# Designing a minibinder against a DUF5615 domain-containing protein

The target is a DUF5615 domain-containing protein.

Target sequence: MNIFVDENIPSMTVKELIKLGHNIVDIRGSDKRGMIDDDIWKFCHEEKRLLITTDKGFAQKRHKNHYGILIVRLKQPNKLRIHQKVMQAINRFKEKEWTGLTVVMQDLFHTINRAKK

Starting binder sequence: SKKKKFFEVMKKAQFNDDLSEVIEELGDAIDNYEENKEEAIKAFKKYLKELKKLGLFKEDFSDDEIVEIIEELLAQQ

Predicted starting complex, target first:
């Protein structure tokens, strides 16, 4: 699956996703550092990528056409917790299920929304 | 038990699109429980109301029972 990760997703998570065979664009690459939310959104839409982020602002776009939004919203985030939430969500849904799907992983709960077509 | 059934329902409810907004609000309210216990109890009651409306869970809890459940959820972190 084609995935975009923002700068808050741990490198250990990116490595595990690559090991699973996913194609990862990491914002921490020098030419992508400092992209604003609109740039990230356009890039993910153009390249048909699942967006993995800690920015809850992307939930505002859940009703739009997209290829998946995974938001990790933790009160006190750390690398291990973010990793666990990302892997939990990735293992839960098949690649084809992600189109139009928004998943918000919180400390205790997660939520799911599917965009209308 | 009523509480055990509630936890089973809550686990399944996380996959229900109709409940996503109220679950998000509940999660936020419980994350801030130490700062505003009354808001967390209110959010929990709103969640129970939505479950009842959808026919997913029809039992009720006292405020003391709600506090117990919230504290158990926080202890699992």
């Amino acid at each position: 699956m084609n995935i975009f990760v923002d700068e808050n997703i741990p490198s250990m998570t990116v490595k595990e996703l690559i090991k699973l065979g996913h194609n990862i664009v990491d914002i921490r690459g020098s030419d992508k550092r400092g992209m604003i939310d609109d740039d990230i959104w356009k890039f993910c839409h153009e390249e048909k990528r699942l967006l993995i982020t800690t920015d809850k602002g992307f939930a505002q776009k859940r009703h739009k056409n997209h290829y998946g939004i995974l938001i990790v919203r933790l009160k006190q985030p750390n690398k291990l917790r973010i990793h666990q939430k990302v892997m939990q969500a990735i293992n839960r849904f098949k690649e084809k299920e992600w189109t139009g799907l928004t998943v918000v992983m919180q400390d205790l709960f997660h939520t799911i929304n599917r965009a209308k077509k | 038990s009523k509480k055990k059934k509630f936890f089973e329902v809550m686990k399944k409810a996380q996959f229900n699109d109709d409940l996503s907004e109220v679950i998000e609000e509940l999660g936020d309210a419980i994350d801030n429980y130490e700062e505003n216990k009354e808001e967390a109890i209110k959010a929990f009651k709103k969640y129970l109301k939505e479950l009842k409306k959808l026919g997913l869970f029809k039992e009720d809890f006292s405020d003391d029972e709600i506090v117990e459940i919230i504290e158990e959820l926080l202890a699992q972190q």

Every structure and every effect on binding described here is a computed prediction rather than a measurement.

## Round 1

Problem: Does threonine in place of the binder's Gln14 weaken the interaction with the target?

Solution: Yes, it is predicted to. Gln14, on helix 1, lies against the target's His110 and hydrogen-bonds to it, backbone included. The variant has no reliable bound structure, perhaps because threonine is too short to reach. The starting design stays.

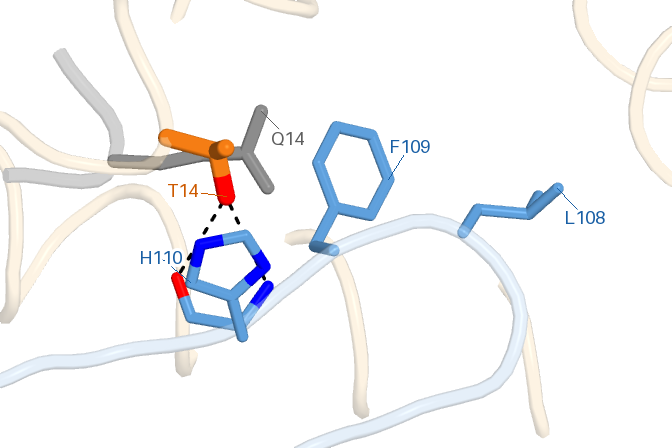
Threonine (orange) in place of Gln14 (gray), with target residues Leu108, Phe109 and His110 in blue. Only one of the repeated predictions is pictured each time, with dashes for its possible hydrogen bonds; the text follows the consensus of the predictions, so the two can differ.

## Round 2

Problem: Would leucine in place of the binder's Ile30 tighten or loosen the grip on the target?

Solution: Loosen it, by the prediction, so isoleucine stays. Ile30, on helix 2, nestles against the target's Leu108 and Phe109. Leucine is also hydrophobic but branches differently, and its uncertain placement suggests that shape matters here.

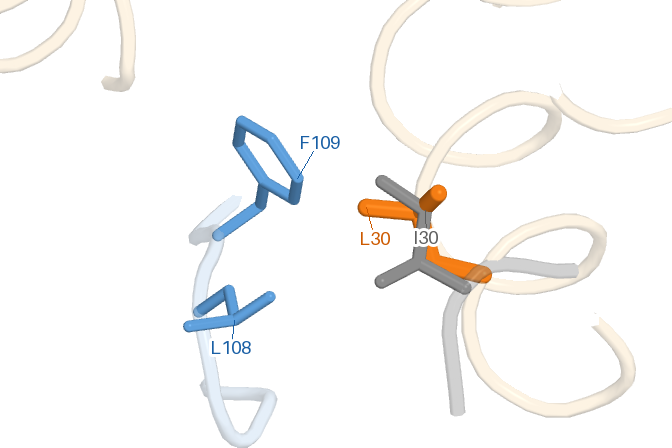
Leucine in place of Ile30, with target residues Leu108 and Phe109.

## Round 3

Problem: Does glutamate in place of the binder's Asp28 tend to improve or spoil binding?

Solution: It tends to spoil predicted binding and is dropped. Asp28, on helix 2, forms a salt bridge with the target's Arg73 and a hydrogen bond with its Gln106. Glutamate keeps the charge but gives no dependable complex, so its extra length may be at fault.

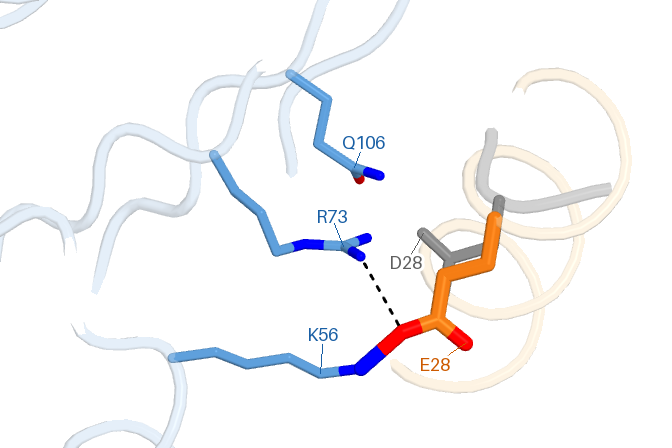
Glutamate in place of Asp28, with target residues Lys56, Arg73 and Gln106.

## Round 4

Problem: With phenylalanine in place of its Gly27, would the binder hold the target more weakly or more strongly?

Solution: More weakly, as modelled, so glycine stays. Gly27, on helix 2, just grazes the target's Gln106 and Phe109. The variant cannot be placed with confidence; there may be no room for a ring.

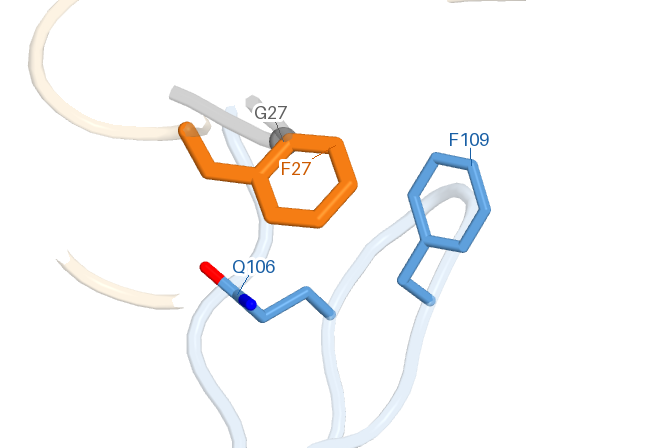
Phenylalanine in place of Gly27, with target residues Gln106 and Phe109.

## Round 5

Problem: Does threonine in place of the binder's Glu24 weaken the interaction?

Solution: Yes, the computed interaction weakens, and the replacement is dropped. Glu24, on helix 2, only brushes the target's Arg73, Gln106 and Thr111. Threonine leaves the binding mode uncertain, possibly because it is short and its branching suits helices poorly.

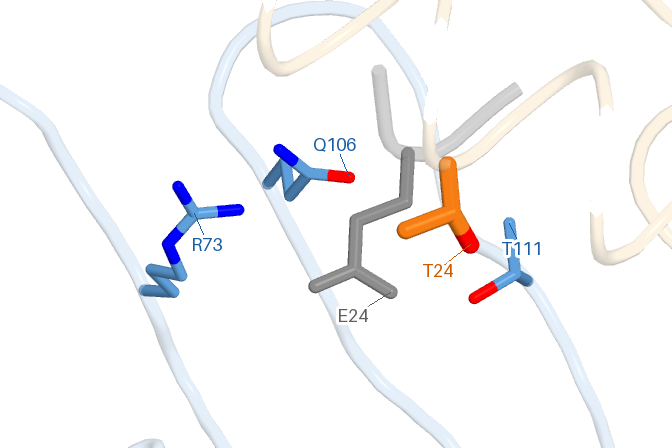
Threonine in place of Glu24, with target residues Arg73, Gln106 and Thr111.

## Round 6

Problem: Would asparagine in place of the binder's Asp28 tighten or loosen the grip?

Solution: It is expected to loosen it, so aspartate stays. Asparagine is similar in size but cannot form the salt bridge with the target's Arg73, and no trustworthy complex emerges. Together with round 3, this suggests that both charge and length matter.

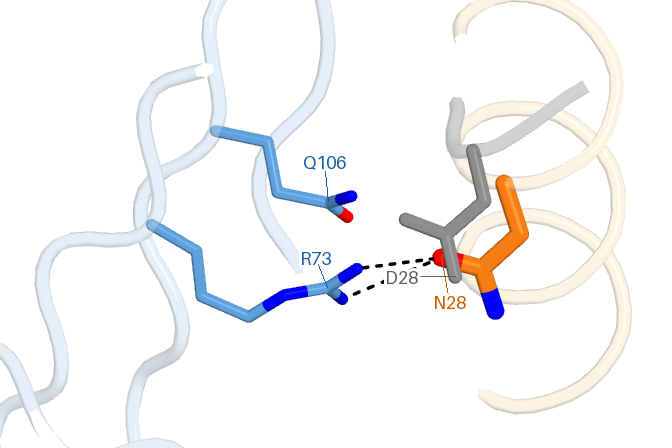
Asparagine in place of Asp28, with target residues Arg73 and Gln106.

## Round 7

Problem: Is glutamine in place of the binder's Glu24 likely to improve or spoil binding?

Solution: It greatly improves predicted binding and is carried forward. Where glutamate hardly engages, glutamine hydrogen-bonds to the target's Arg73 and Thr111, rests against its Val104 and Gln106, and makes a backbone hydrogen bond to Gln106. An amide both donates and accepts hydrogen bonds, which may suit this partly polar patch. Elsewhere, the binder's Asp17 gains a salt bridge with the target's Arg62.

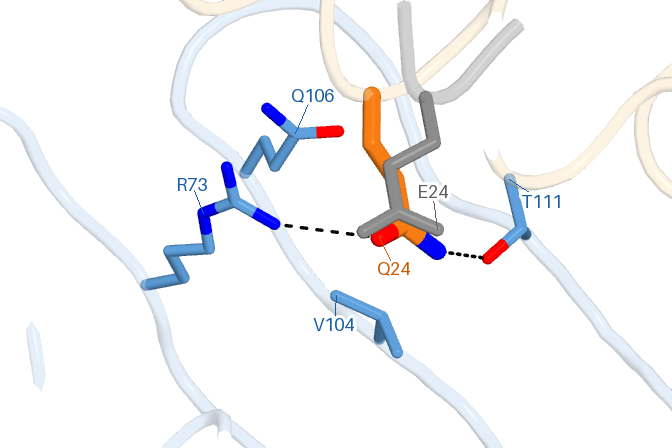
Glutamine in place of Glu24, with target residues Arg73, Val104, Gln106 and Thr111.

## Round 8

Problem: Would lysine in place of the binder's Glu38 give weaker or stronger binding than the best design so far?

Solution: Far weaker, the prediction says, so glutamate stays. Glu38, on helix 3, has no lasting contact with the target, yet the variant has no reliable placement. The contacts do not explain this.

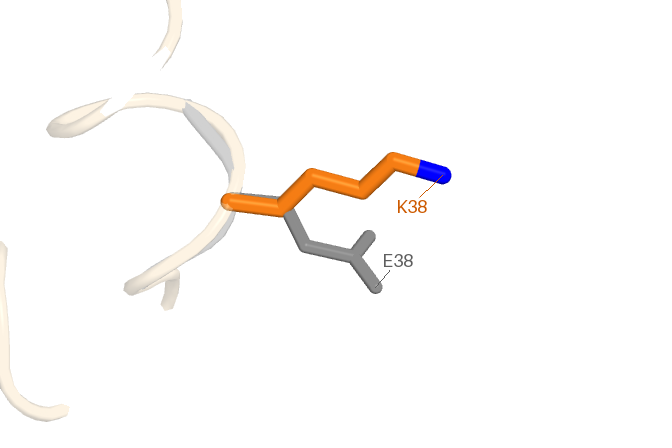
Lysine in place of Glu38, overlaid on the earlier design's pose, with no target residue nearby.

## Round 9

Problem: Does lysine in place of the binder's Glu39 weaken the interaction?

Solution: Yes, the modelled interaction weakens sharply, and the replacement is dropped. Glu39, also on helix 3, has no consistent target partner. Reversing its charge leaves the complex uncertain, for reasons the contacts do not reveal.

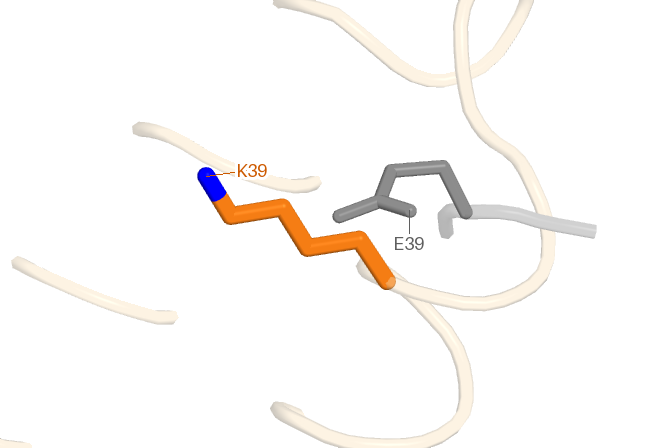
Lysine in place of Glu39, with no target residue close enough to show.

## Round 10

Problem: Would glutamate in place of the binder's Asp17 tighten or loosen the grip?

Solution: Loosen it greatly, as computed, so aspartate stays. Asp17, on helix 2, pairs with the target's Arg62, hydrogen-bonds to its His63 and Asn113, and leans on the latter. Glutamate yields no convincing complex, perhaps because the longer chain overshoots these partners.

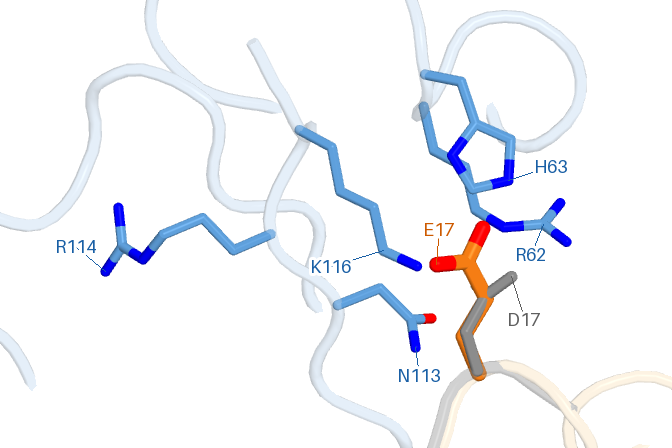
Glutamate in place of Asp17, overlaid on the earlier design's pose, with target residues including Arg62, His63 and Asn113.

## Round 11

Problem: Does leucine in place of the binder's Gln14 tend to improve or spoil binding?

Solution: It badly spoils predicted binding and is dropped. Gln14 now hydrogen-bonds to the target's Arg92 and His110, touches its His110 and Ile112, and pairs backbone to backbone with Ile112. Leucine, whose side chain cannot hydrogen-bond, leaves the placement unresolved. Given threonine's result, the position seems to need both reach and polarity.

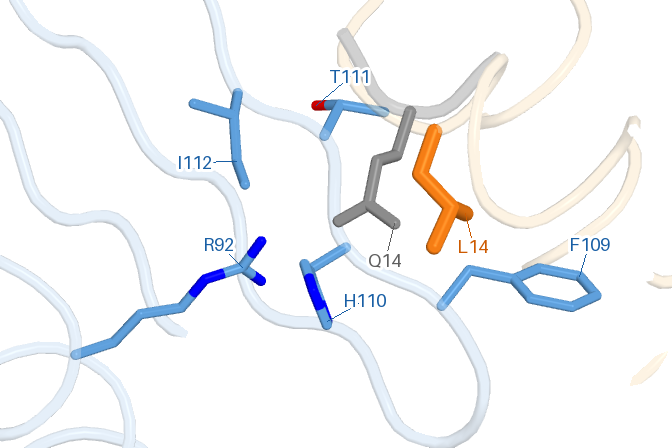
Leucine in place of Gln14, overlaid on the earlier design's pose, with target residues including Arg92, His110 and Ile112.

## Round 12

Problem: Would arginine in place of the binder's Gln24 give weaker or stronger binding than the best design so far?

Solution: Much weaker binding is expected, so glutamine stays. Gln24 fits among the target's Arg73, Val104, Gln106 and Thr111, whereas the variant has no dependable bound structure. Arginine may be too bulky, and Arg73 may repel it.

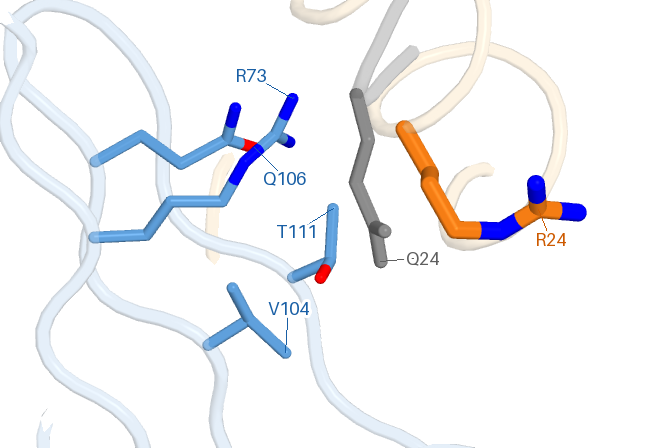
Arginine in place of Gln24, with target residues Arg73, Val104, Gln106 and Thr111.

## Round 13

Problem: Does asparagine in place of the binder's Met10 weaken the interaction?

Solution: Yes, the predicted loss is large, so methionine stays. Met10, on helix 1, lies against the target's Phe109. The variant's placement is doubtful, and a short polar side chain probably covers that aromatic ring poorly.

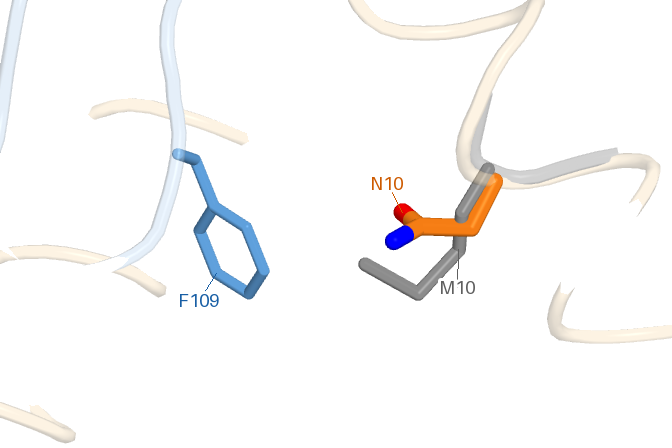
Asparagine in place of Met10, overlaid on the earlier design's pose, with target residue Phe109.

## Round 14

Problem: Would lysine in place of the binder's Glu71 tighten or loosen the grip?

Solution: Tighten it, as modelled, and lysine joins Gln24 in the best design so far. Neither side chain at this helix 4 position steadily touches the target, so the contacts leave the gain unexplained.

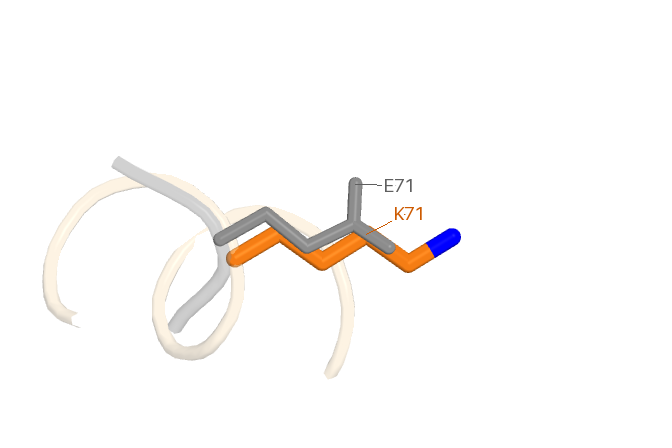
Lysine in place of Glu71, with no target residue nearby.

## Round 15

Problem: Is aspartate in place of the binder's Phe15 likely to improve or spoil binding?

Solution: It greatly improves computed binding and is carried forward. Phe15, on helix 1, rests on the target's Ile112. Aspartate instead forms a salt bridge with the target's Arg92 and a hydrogen bond with its His110, suggesting that an acid suits this basic, polar edge better than a ring.

Nearby contacts shift too. The binder's Gln14 gives up its backbone pairing with the target's Ile112, but gains contact with Phe109 and a hydrogen bond to the His110 backbone. The binder's Asp17 trades the target's Arg62 and His63 for a hydrogen bond to its Arg114 backbone.

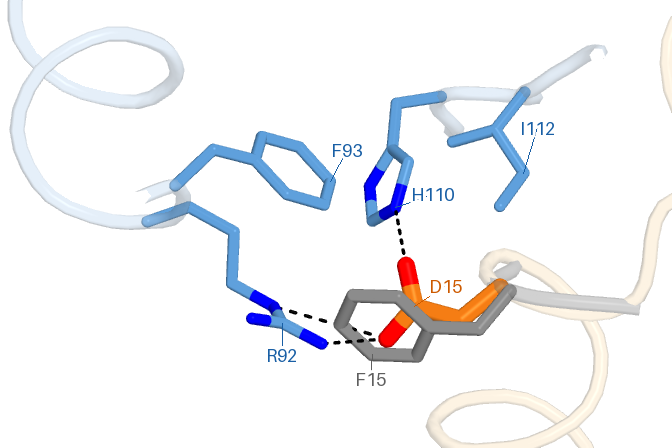
Aspartate in place of Phe15, with the old binder overlaid on the new pose beside target residues Arg92, Phe93, His110 and Ile112.

## Round 16

Problem: With proline in place of its Gln24, would the binder hold the target more weakly or more strongly?

Solution: Far more weakly, by the prediction, so glutamine stays. Proline keeps the backbone hydrogen bond to the target's Gln106 and still touches its Thr111, but loses the Thr111 hydrogen bond and the Gln106 packing. The binder's Asp17 loses its hydrogen bond to the target's Asn113, while binder residues Ser20 and Leu73 stop resting on target residues Thr111 and Phe109, respectively. Proline may distort helix 2, and a new salt bridge from the binder's Glu21 to the target's Arg62 apparently cannot compensate.

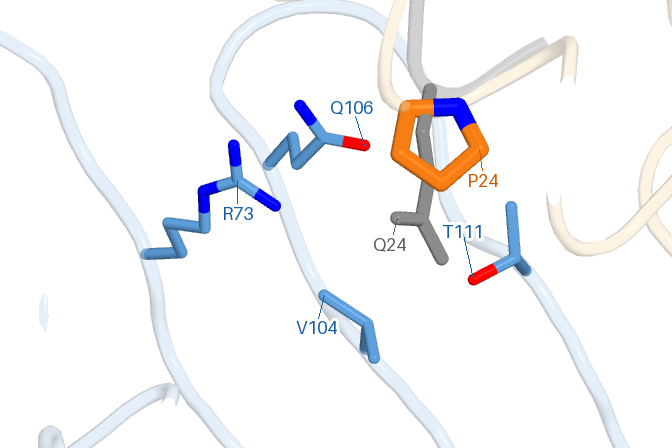
Proline in place of Gln24, with target residues Arg73, Val104, Gln106 and Thr111.

## Round 17

Problem: Does valine in place of the binder's Asn16 weaken the interaction?

Solution: No, the predicted interaction is essentially unaffected, and the replacement is not adopted. Asn16 sits in a loop and only skims the target's Ile112, while valine makes no lasting contact, so probably little is at stake.

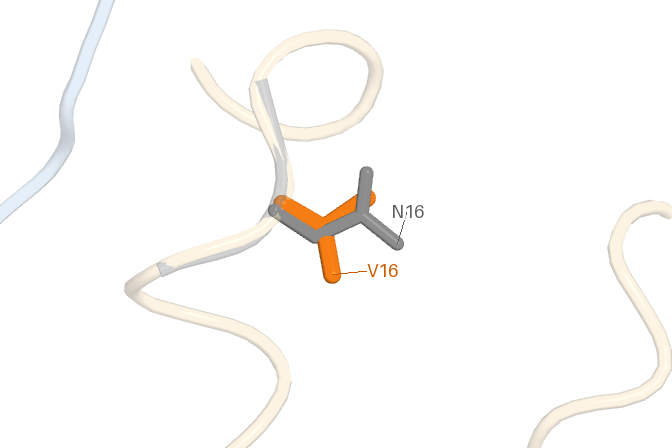
Valine in place of Asn16, with no target residue close enough to show.

## What this target wants from a binder

The best design overall has glutamine in place of Glu24, lysine in place of Glu71 and aspartate in place of Phe15. Its interface is confidently modelled, and it is predicted to bind far better than the starting design.

Final binder sequence: SKKKKFFEVMKKAQDNDDLSEVIQELGDAIDNYEENKEEAIKAFKKYLKELKKLGLFKEDFSDDEIVEIIKELLAQQ

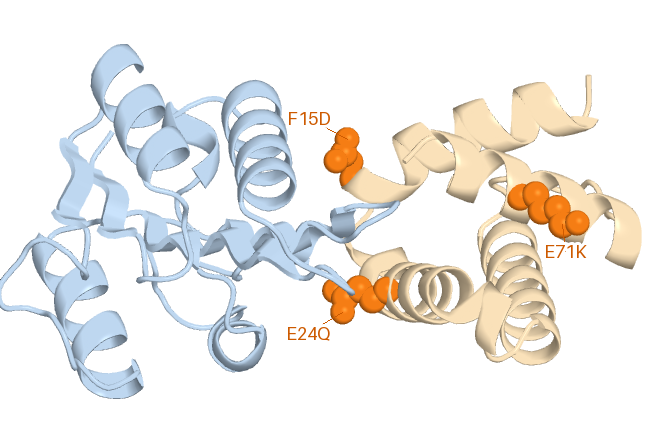
The final complex, with the target pale blue, the binder pale orange and the changed side chains as orange spheres.

The predictions favor hydrophobic cover for the target's Leu108 and Phe109, supplied by the binder's Met10, Ile23, Leu26, Ile30 and Leu73. Around that patch, they favor short acids at binder positions 15, 17 and 28, facing the target's Arg92, Asn113 and Arg73, respectively. They also favor long, neutral amides: binder Gln14 against the target's His110, and binder Gln24 against its Gln106 and Thr111.

On the binder, the predictions disfavor lengthening Asp17 or Asp28, neutralizing Asp28, and putting a large ring at 27, leucine at 30 or a small polar residue at 10. The same goes for threonine or leucine at 14, and threonine, arginine or proline at 24. Away from the interface they offer no general rule on charge, favoring lysine at 71 but strongly disfavoring it at 38 and 39.